The target is a bacterial DUF86 domain-containing protein.

Target sequence: MSHNPKVCFFDALTACEYIIEFTAGISFEQYLGDPKTRFAVERQFEILGEALNRIKKLSPELLNDVTDWQDIILFRNIVIHAYDRLNDGIVFDSAINDVPRLAEELKAILNILTEK

Starting nanobody, numbered sequentially along the chain: QVQLVESGGGLVQAGGSLRLSCAASGATDSLRIMTWFRQAPGKEREFVAAVWLDYDATTYLPSVKGRFTISRDNAKNTVYLQMSSLKPEDTAVYYCGGKLKDGSGFLFSADYWGQGTQVTVSS

Predicted complex (target, then binder):
């Protein structure tokens, strides 16, 4: 488990990039019919939220430029607790509509941290 | 622009029921998620329930799951929160939130907020 915020940001970005890759070019119907992809995407959301939670504990001020980071951490808790009614639509919606913008935010933060 | 107006709050005894309504008007076809939040005195606002409009999907705060039901009436552009088996700890101001399709933010935040409606559950 890393205690370096830069590494945690890299882990978060890597998770986002996997989510984007795993959902690239597929429809919601294809996603529903592919449990391997669903489980992989869910696992990456867990990794993403845990990475942000570690940054929160180490250097919370670094999250100021991550839009809605508290909601991302909350989403991890929903996925981790194996909710009987976790809707695949919710996960797919976040993967398609939110993760690409989050990835850009994380890249920008990493660029700033690397220059220092 | 979207306007959200809550109604249906009130005083109820423990074990009772209430139905909250959130009427949406304006550019409502631009909404992606409709959410209920609540805020008790001296506490931070917390998520209660949400509905994803494109996927017919709902999720709930664990402590209200099985007691609260979020639903919608598309003809009236209205989202409901049916609350049953109410407990004193459910006492709060309940807010309706709406998230745009192109809005910033992840889950459980909102681009538009209603004014809130008070729910008080007496023991």
């Amino acid at each position: 488990m890393s205690h370096n915020p830069k590494v945690c940001f890299f882990d978060a970005l890597t998770a986002c990039e996997y989510i984007i890759e795993f959902t690239a070019g597929i429809s919601f119907e294809q996603y529903l019919g592919d449990p391997k992809t669903r489980f992989a995407v869910e696992r990456q959301f867990e990794i993403l939220g845990e990475a942000l939670n570690r940054i929160k504990k180490l250097s919370p001020e670094l999250l100021n430029d991550v839009t809605d980071w508290q909601d991302i951490i909350l989403f991890r808790n929903i996925v981790i607790h194996a909710y009987d009614r976790l809707n695949d639509g919710i996960v797919f919606d976040s993967a398609i509509n939110d993760v690409p913008r989050l990835a850009e935010e994380l890249k920008a933060i990493l660029n700033i941290l690397t220059e220092k | 622009q979207v306007q959200l107006v809550e109604s249906g709050g009130g005083l109820v005894q423990a074990g009772g029921s209430l139905r909250l309504s959130c009427a949406a008007s304006g550019a409502t076809d631009s909404l992606r998620i409709m959410t209920w939040f609540r805020q008790a005195p001296g506490k931070e606002r917390e998520f209660v329930a949400a509905v994803w409009l494109d996927y017919d999907a709902t999720t709930y705060l664990p402590s209200v799951k099985g007691r609260f039901t979020i639903s919608r009436d598309n003809a009236k552009n209205t989202v409901y929160l049916q609350m049953s088996s109410l407990k004193p700890e459910d006492t709060a101001v309940y807010y309706c939130g709406g998230k745009l399709k192109d809005g910033s933010g992840f889950l459980f935040s909102a681009d538009y907020w209603g004014q809130g409606t008070q729910v008080t559950v007496s023991s």

All structures and binding outcomes here are computed predictions, not experimental measurements.

## Round 1: positions 52 and 57

Trp52Met/Ala57Glu, in the binder's CDR2, is expected to hurt binding. In the starting design, Trp52 lies against the target's Ile90 and hydrogen-bonds to its Asp93, while Ala57 touches the target's Asn87 and Ile90. The mutant cannot be placed reliably on the target. Methionine cannot keep that hydrogen bond, and glutamate brings charge beside a hydrophobic residue, so either could be responsible. The starting design remains the baseline.

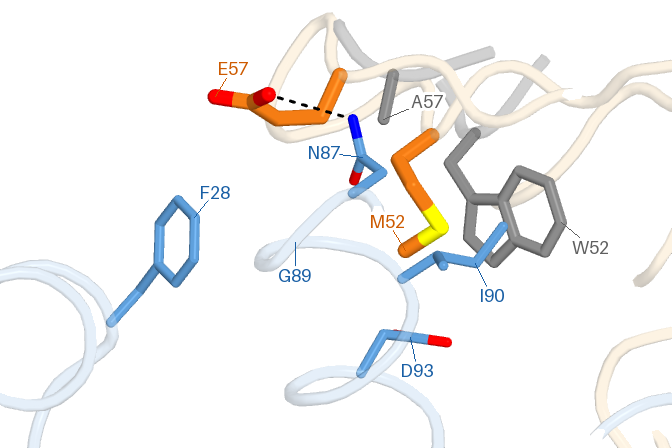
Trp52Met/Ala57Glu near the target's Asn87, Ile90 and Asp93, with old side chains in gray, new ones in orange and target residues in blue. Throughout, dashed lines are the polar contacts of just the one model drawn; only those that persist from model to model count as bonds in the text.

## Round 2: position 32

Arg32Lys, in CDR1, is also expected to hurt. The binder's Arg32 forms salt bridges with the target's Asp93 and Asp98 and rests against Asn97, although the target's positive Arg101 is close. With lysine, the bound arrangement is uncertain. Charge alone seems insufficient: arginine's broad guanidinium group may be what spans the two carboxylates. Arg32 stays.

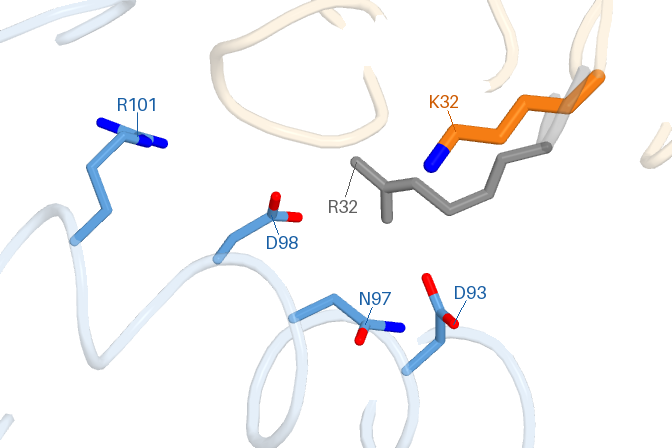
Arg32Lys with the target's Asp93, Asn97, Asp98 and Arg101.

## Round 3: position 52

Trp52Asn is expected to help greatly. Asparagine gives up tryptophan's contact with the target's Ile90 but still hydrogen-bonds to Asp93. Nearby, the binder's Ala57 reaches the target's Gly89, and its Thr58 makes a backbone-to-backbone hydrogen bond with the target's Leu86. A compact polar side chain probably lets CDR2 settle closer, even though this brings the binder's Asp54 near the like-charged Asp93. This design becomes the baseline.

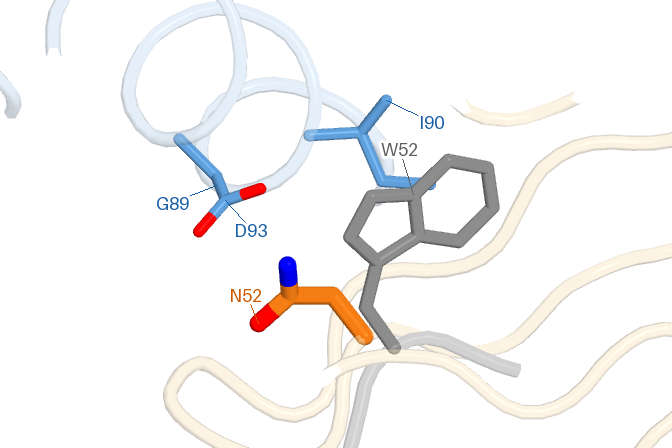
Trp52Asn with the target's Gly89, Ile90 and Asp93.

## Round 4: positions 52 and 58

Asn52Trp/Thr58Ile is expected to hurt badly. Tryptophan resumes its contacts with the target's Ile90 and Asp93, while Ile58 only grazes Ile90, and the backbone bond to the target's Leu86 disappears. Undoing round 3 could account for the loss by itself, so this says little about isoleucine. Neither mutation is kept.

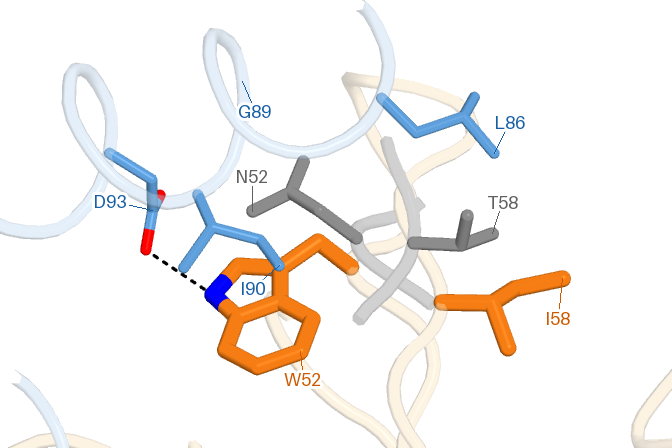
Asn52Trp/Thr58Ile with the target's Leu86, Gly89, Ile90 and Asp93.

## Round 5: position 108

In CDR3, Phe108Asn is expected to hurt considerably. The binder's Phe108 covers Asp71, Leu74, Phe75 and Ile78 along a target helix. Asparagine hydrogen-bonds to Asp71 and still touches Leu74, but leaves Phe75 and Ile78. In this baseline, the new bond apparently does not repay the lost hydrophobic contact, and the mutation is dropped.

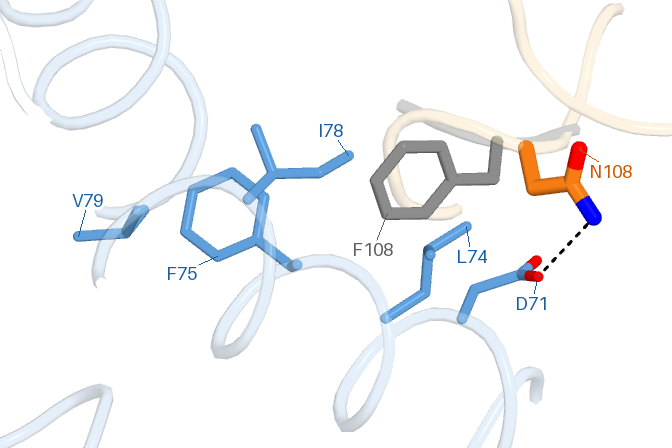
Phe108Asn with the target's Asp71, Leu74, Phe75 and Ile78.

## Round 6: position 106

Phe106Ser is expected to hurt severely. The binder's Phe106 sits among the target's Ile72, Phe75, Ser94 and Asp98, with its backbone hydrogen-bonded to Asp68. The serine variant has no dependable bound model. The ring probably anchors CDR3 between the target's helices, in a space serine cannot fill. Phe106 is retained.

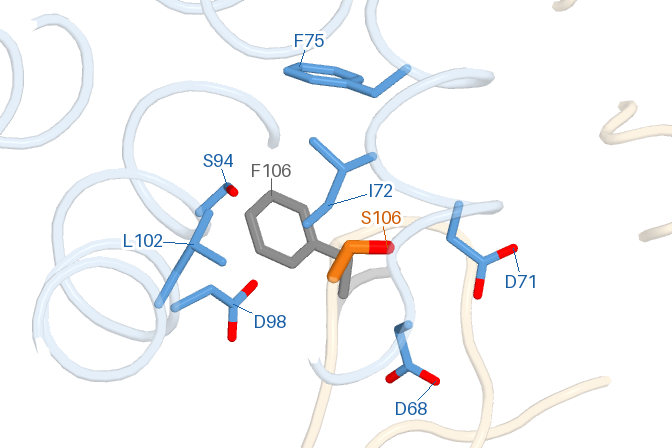
Phe106Ser with the target's Asp68, Ile72, Phe75, Ser94 and Asp98.

## Round 7: positions 32 and 55

Together, Arg32Tyr/Tyr55Asn are expected to hurt a great deal. Tyrosine cannot replace Arg32's salt bridges to the target's Asp93 and Asp98, and asparagine is much smaller than the Tyr55 ring that spreads over the target's Phe28, Gly89, Phe92 and Asp93. How the mutant would dock is unclear, and the blame cannot be divided. The baseline stands.

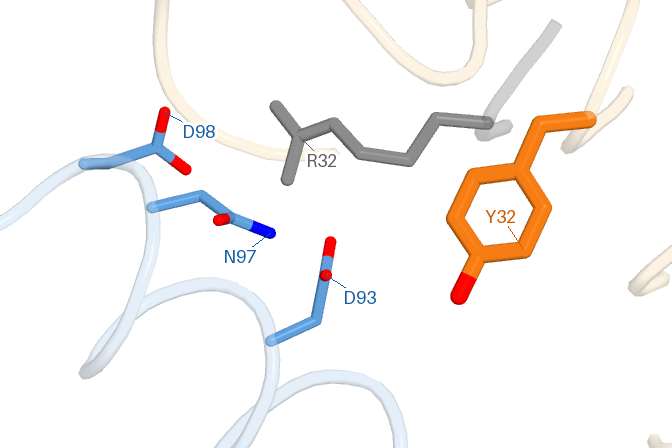
Arg32Tyr, one of this round's mutations, with the target's Asp93, Asn97 and Asp98.

## Round 8: position 105

Gly105Lys is expected to hurt sharply. The binder's Gly105 hydrogen-bonds through its backbone to the target's Asp68, whereas lysine merely brushes Asp68, Asp98 and Arg101. Contacts shift elsewhere too: the binder's Lys99 gains a salt bridge to Asp98, but its Asn52 and Ala57 lose packing against the target's Asp93 and Ile90. The loop may need glycine's small size or backbone freedom, and glycine stays.

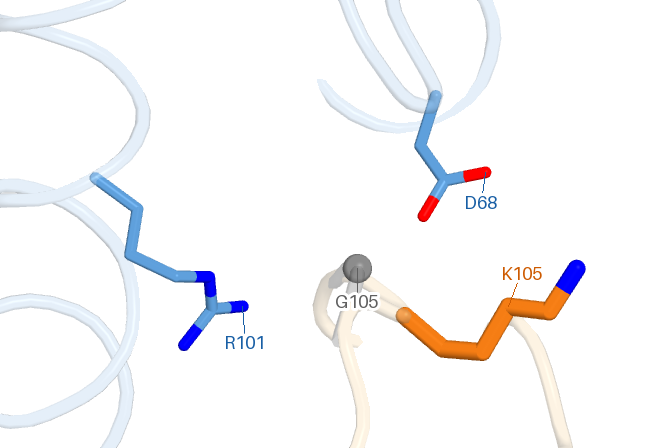
Gly105Lys with the target's Asp68 and Arg101.

## Round 9: position 107

Leu107Asn, too, is expected to hurt heavily. The binder's Leu107 leans on the target's Phe75, and without it the complex cannot be modelled with confidence. A polar amide is probably a poor partner for that aromatic surface. Leucine is kept.

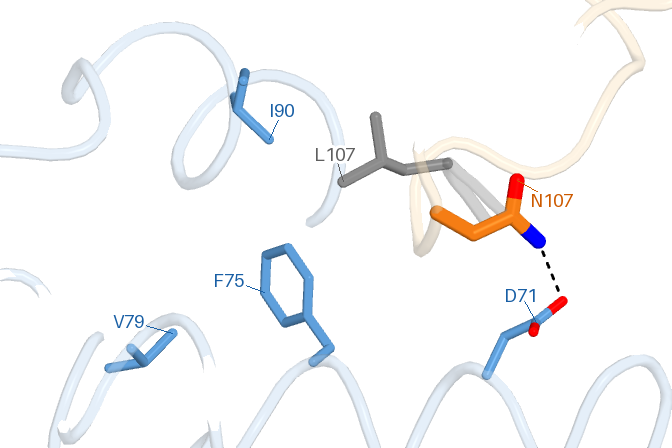
Leu107Asn with the target's Phe75, Val79 and Ile90.

## Round 10: position 104

Ser104Pro is expected to make no real difference. Serine and proline both only skim the target's Asp68 and Arg101. The loop seems to tolerate a stiffer backbone here without gaining anything, so the baseline keeps serine.

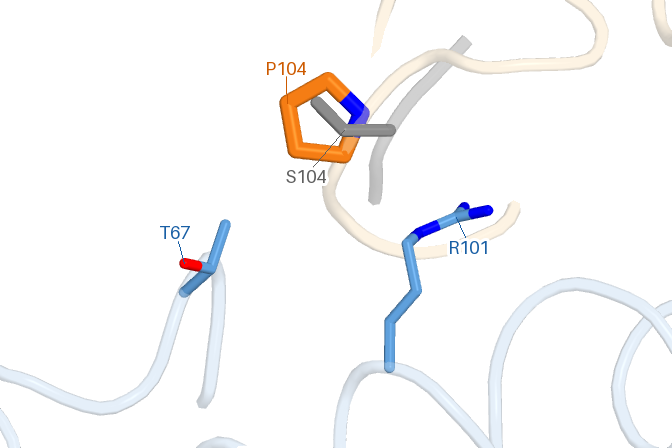
Ser104Pro with the target's Thr67 and Arg101.

## Round 11: position 59

Thr59Phe, in CDR2, is expected to hurt substantially. Threonine touches the target's Val79 and Ile90; phenylalanine trades Val79 for Phe75, Ile78 and Asn87. Meanwhile, the binder's framework Phe47 loses the target's Ile78, and its Tyr55 loses Asp93. The ring suits the hydrophobic surface chemically, but its bulk appears to displace its neighbours. It is not carried forward.

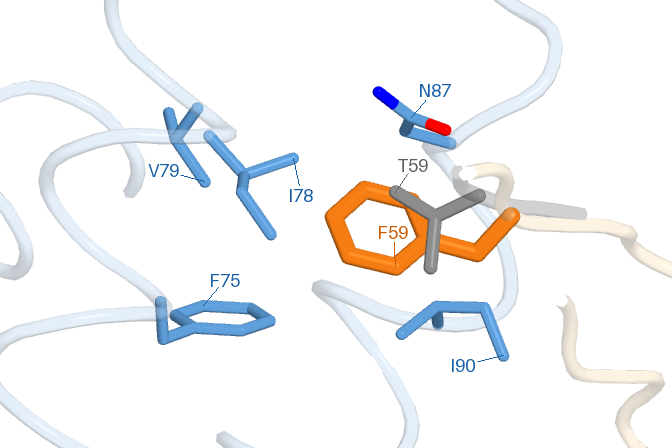
Thr59Phe with the target's Phe75, Ile78, Val79, Asn87 and Ile90.

## Round 12: position 104

Ser104Tyr is expected to help. Where serine hardly met the target, tyrosine lies against Thr67, Asp98 and Arg101. The binder's Asp102 also gains a backbone hydrogen bond to Arg101, and its Phe106 reaches the target's Phe45 and Val99. A long, flat ring with a polar tip plausibly suits this partly charged edge of the site. Tyr104 joins Asn52 in the baseline.

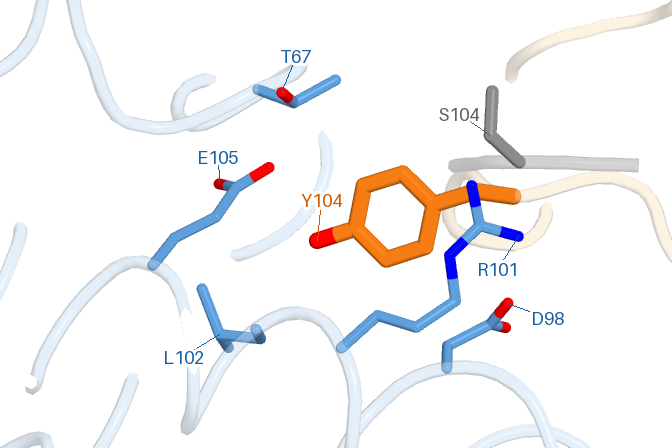
Ser104Tyr with the target's Thr67, Asp98, Arg101 and Leu102.

## Round 13: positions 33 and 108

Ile33Arg/Phe108Asn is expected to help. In CDR1, Ile33 only grazes the target's Asp93, and Arg33 only grazes Asp98. Asn108 keeps the target's Asp71 and Leu74 but again gives up Phe75 and Ile78. The binder's framework Pro62 now meets Ile78, its Gly105 backbone bonds to Asp98, and its Phe106 exchanges the target's Phe45 and Val99 for Asp71.

These contacts do not clearly explain the gain. Added positive charge may suit the acidic surface, but Arg33 is never tested alone, and the baseline has acquired Tyr104 since Phe108Asn was expected to hurt in round 5. Both mutations enter the baseline, with the credit belonging to the pair.

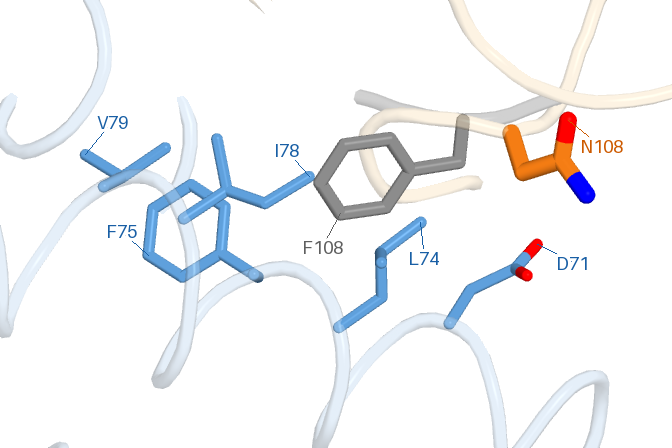
Phe108Asn, one of this round's mutations, with the target's Asp71, Leu74, Phe75 and Ile78.

## Round 14: position 105

Gly105Ser is expected to hurt markedly. The binder's Gly105 now hydrogen-bonds through its backbone to the target's Asp98, and the serine variant finds no convincing placement. Taken with round 8, this suggests that even a small side chain disturbs the loop. Gly105 remains.

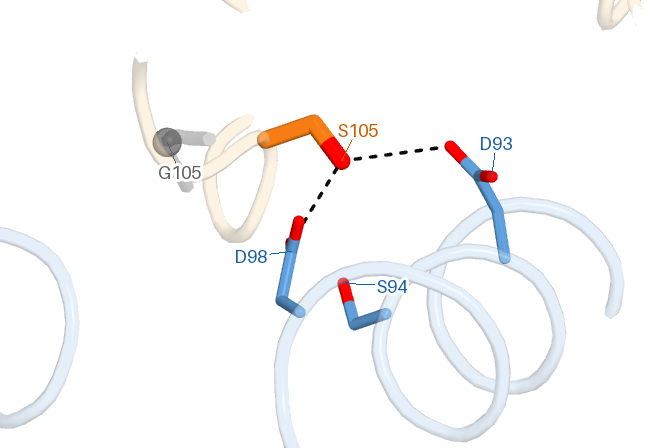
Gly105Ser with the target's Asp93, Ser94 and Asp98.

## Round 15: positions 32 and 108

Arg32Tyr/Asn108Asp is expected to hurt badly. It removes the arginine that pairs with the target's Asp93 and Asp98, and puts a negative charge where Asn108 touches the target's Asp71 and Leu74. No reliable complex emerges. Lost attraction and new repulsion are both plausible causes, and neither mutation is adopted.

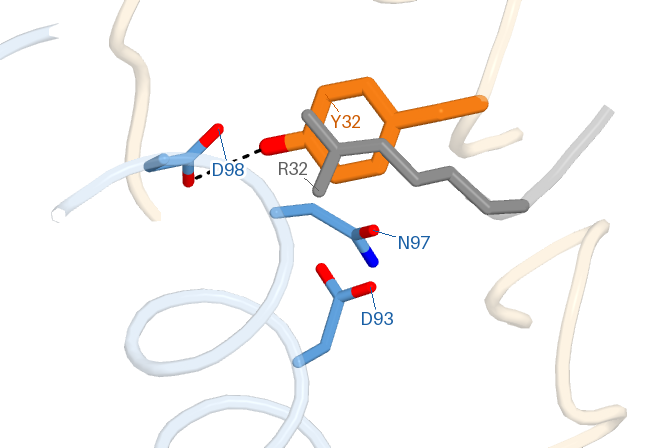
Arg32Tyr, one of this round's mutations, with the target's Asp93, Asn97 and Asp98.

## Round 16: position 104

Tyr104Leu is expected to hurt greatly. In this baseline, tyrosine spans the target's Thr67, Asp98, Arg101 and Leu102, while leucine holds only Arg101. Hydrophobicity apparently cannot substitute for the ring's reach and shape, so tyrosine stays.

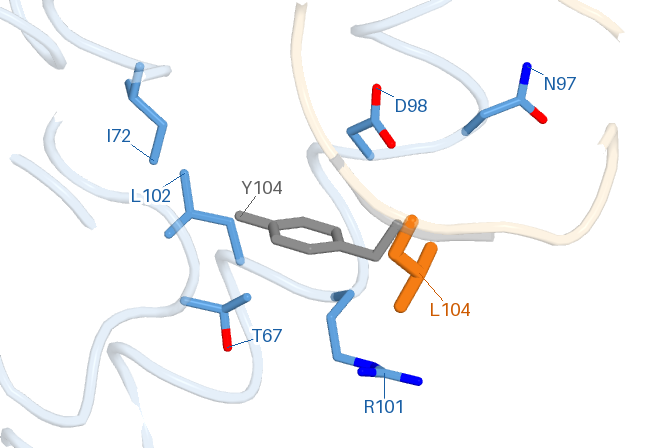
Tyr104Leu with the target's Thr67, Asp98, Arg101 and Leu102.

## Round 17: position 59

Thr59Ile is expected to leave binding about the same. Isoleucine keeps the target's Ile90 and swaps Val79 for Ile78 and Asn87, which the binder's Ala57 also touches again. Branched like threonine and smaller than phenylalanine, it seems to fit without adding much. The baseline keeps Thr59.

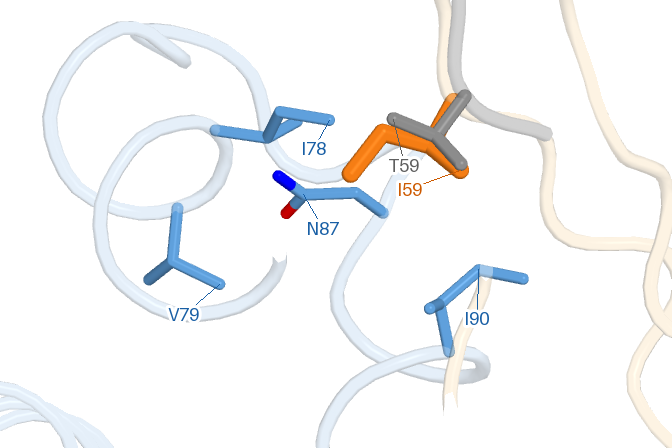
Thr59Ile with the target's Ile78, Val79, Asn87 and Ile90.

## Round 18: position 52

Asn52Leu is expected to hurt. Leucine packs against the target's Gly89, Ile90 and Asp93 but cannot hydrogen-bond to Asp93, and the binder's Tyr55 and Ala57 both lose Gly89. New CDR3 contacts, including the binder's Leu107 against Ile90, do not compensate. Since tryptophan has the bond and leucine is close to asparagine in size, the position seems to need both compactness and a hydrogen-bond donor. Asn52 is retained.

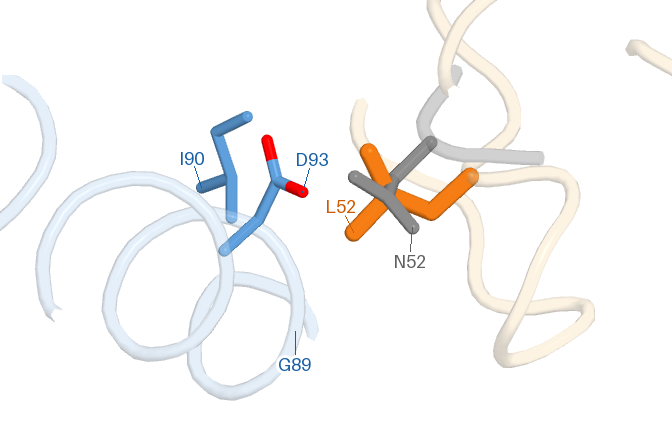
Asn52Leu with the target's Gly89, Ile90 and Asp93.

## Round 19: position 104

Tyr104Gly is expected to hurt severely. Tyrosine's packing on the target's Thr67, Asp98, Arg101 and Leu102 gives way to faint contact with Asp68, Asp98 and Arg101, and the binder's Leu107 slips off the target's Ile78. The ring probably steadies the loop as well as covering this edge. The baseline is unchanged.

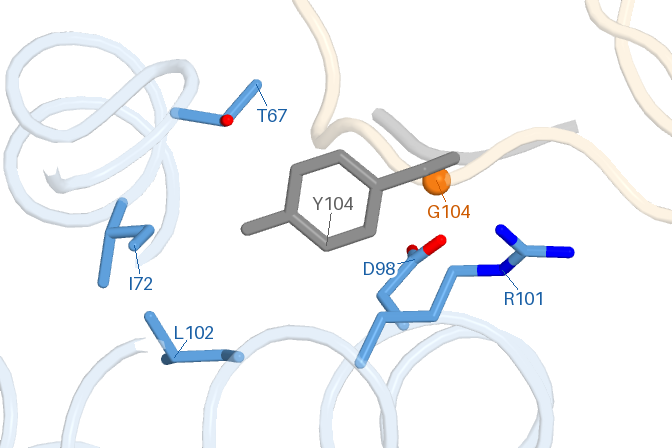
Tyr104Gly with the target's Thr67, Asp98, Arg101 and Leu102.

## The resulting design

The best design is the round 13 baseline, carrying Ile33Arg/Trp52Asn/Ser104Tyr/Phe108Asn. It is predicted to bind far better than the starting nanobody, and its interface is modelled with confidence.

Final sequence: QVQLVESGGGLVQAGGSLRLSCAASGATDSLRRMTWFRQAPGKEREFVAAVNLDYDATTYLPSVKGRFTISRDNAKNTVYLQMSSLKPEDTAVYYCGGKLKDGYGFLNSADYWGQGTQVTVSS

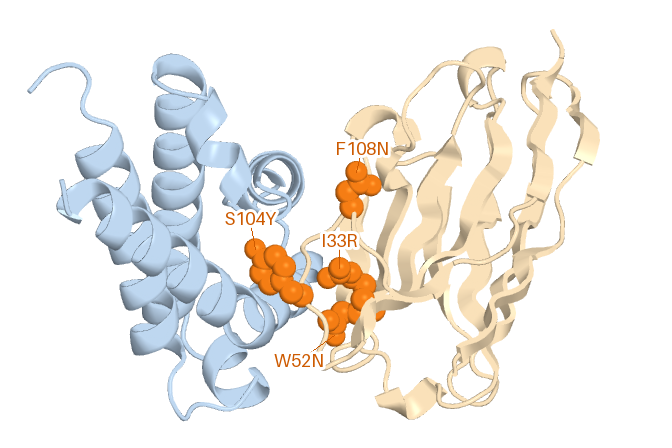
The whole final complex, with the target in pale blue, the binder in pale orange and the side chains that differ from the start as orange spheres.

## What this target wants

At the target's acidic Asp93 and Asp98, the predictions favor arginine at binder position 32, bridging both, and a compact hydrogen-bond donor, asparagine, at 52. Beside them, the binder's Tyr55 covers the target's Phe28, Gly89 and Phe92, though its contribution is never isolated.

In CDR3, they favor tyrosine at 104 across the target's Thr67, Arg101 and Leu102, glycine at 105, phenylalanine at 106 against the target's Ile72 and Phe75, and leucine at 107 on the hydrophobic strip formed by Phe75, Ile78 and Val79. Binder position 59 takes a modest branched side chain, threonine or isoleucine. Asn108 is favored only together with Arg33, in a design that already has Tyr104.

The predictions argue against lysine at binder position 32, tryptophan or leucine at 52, a bulky ring at 59, a side chain at 105, and small polar residues at 106 or 107. Acidic residues at 57 and 108 are suspect, but appear only in double mutants. Extra contact alone is a poor guide: a side chain seems to help most when it lets its neighbours stay seated on the target.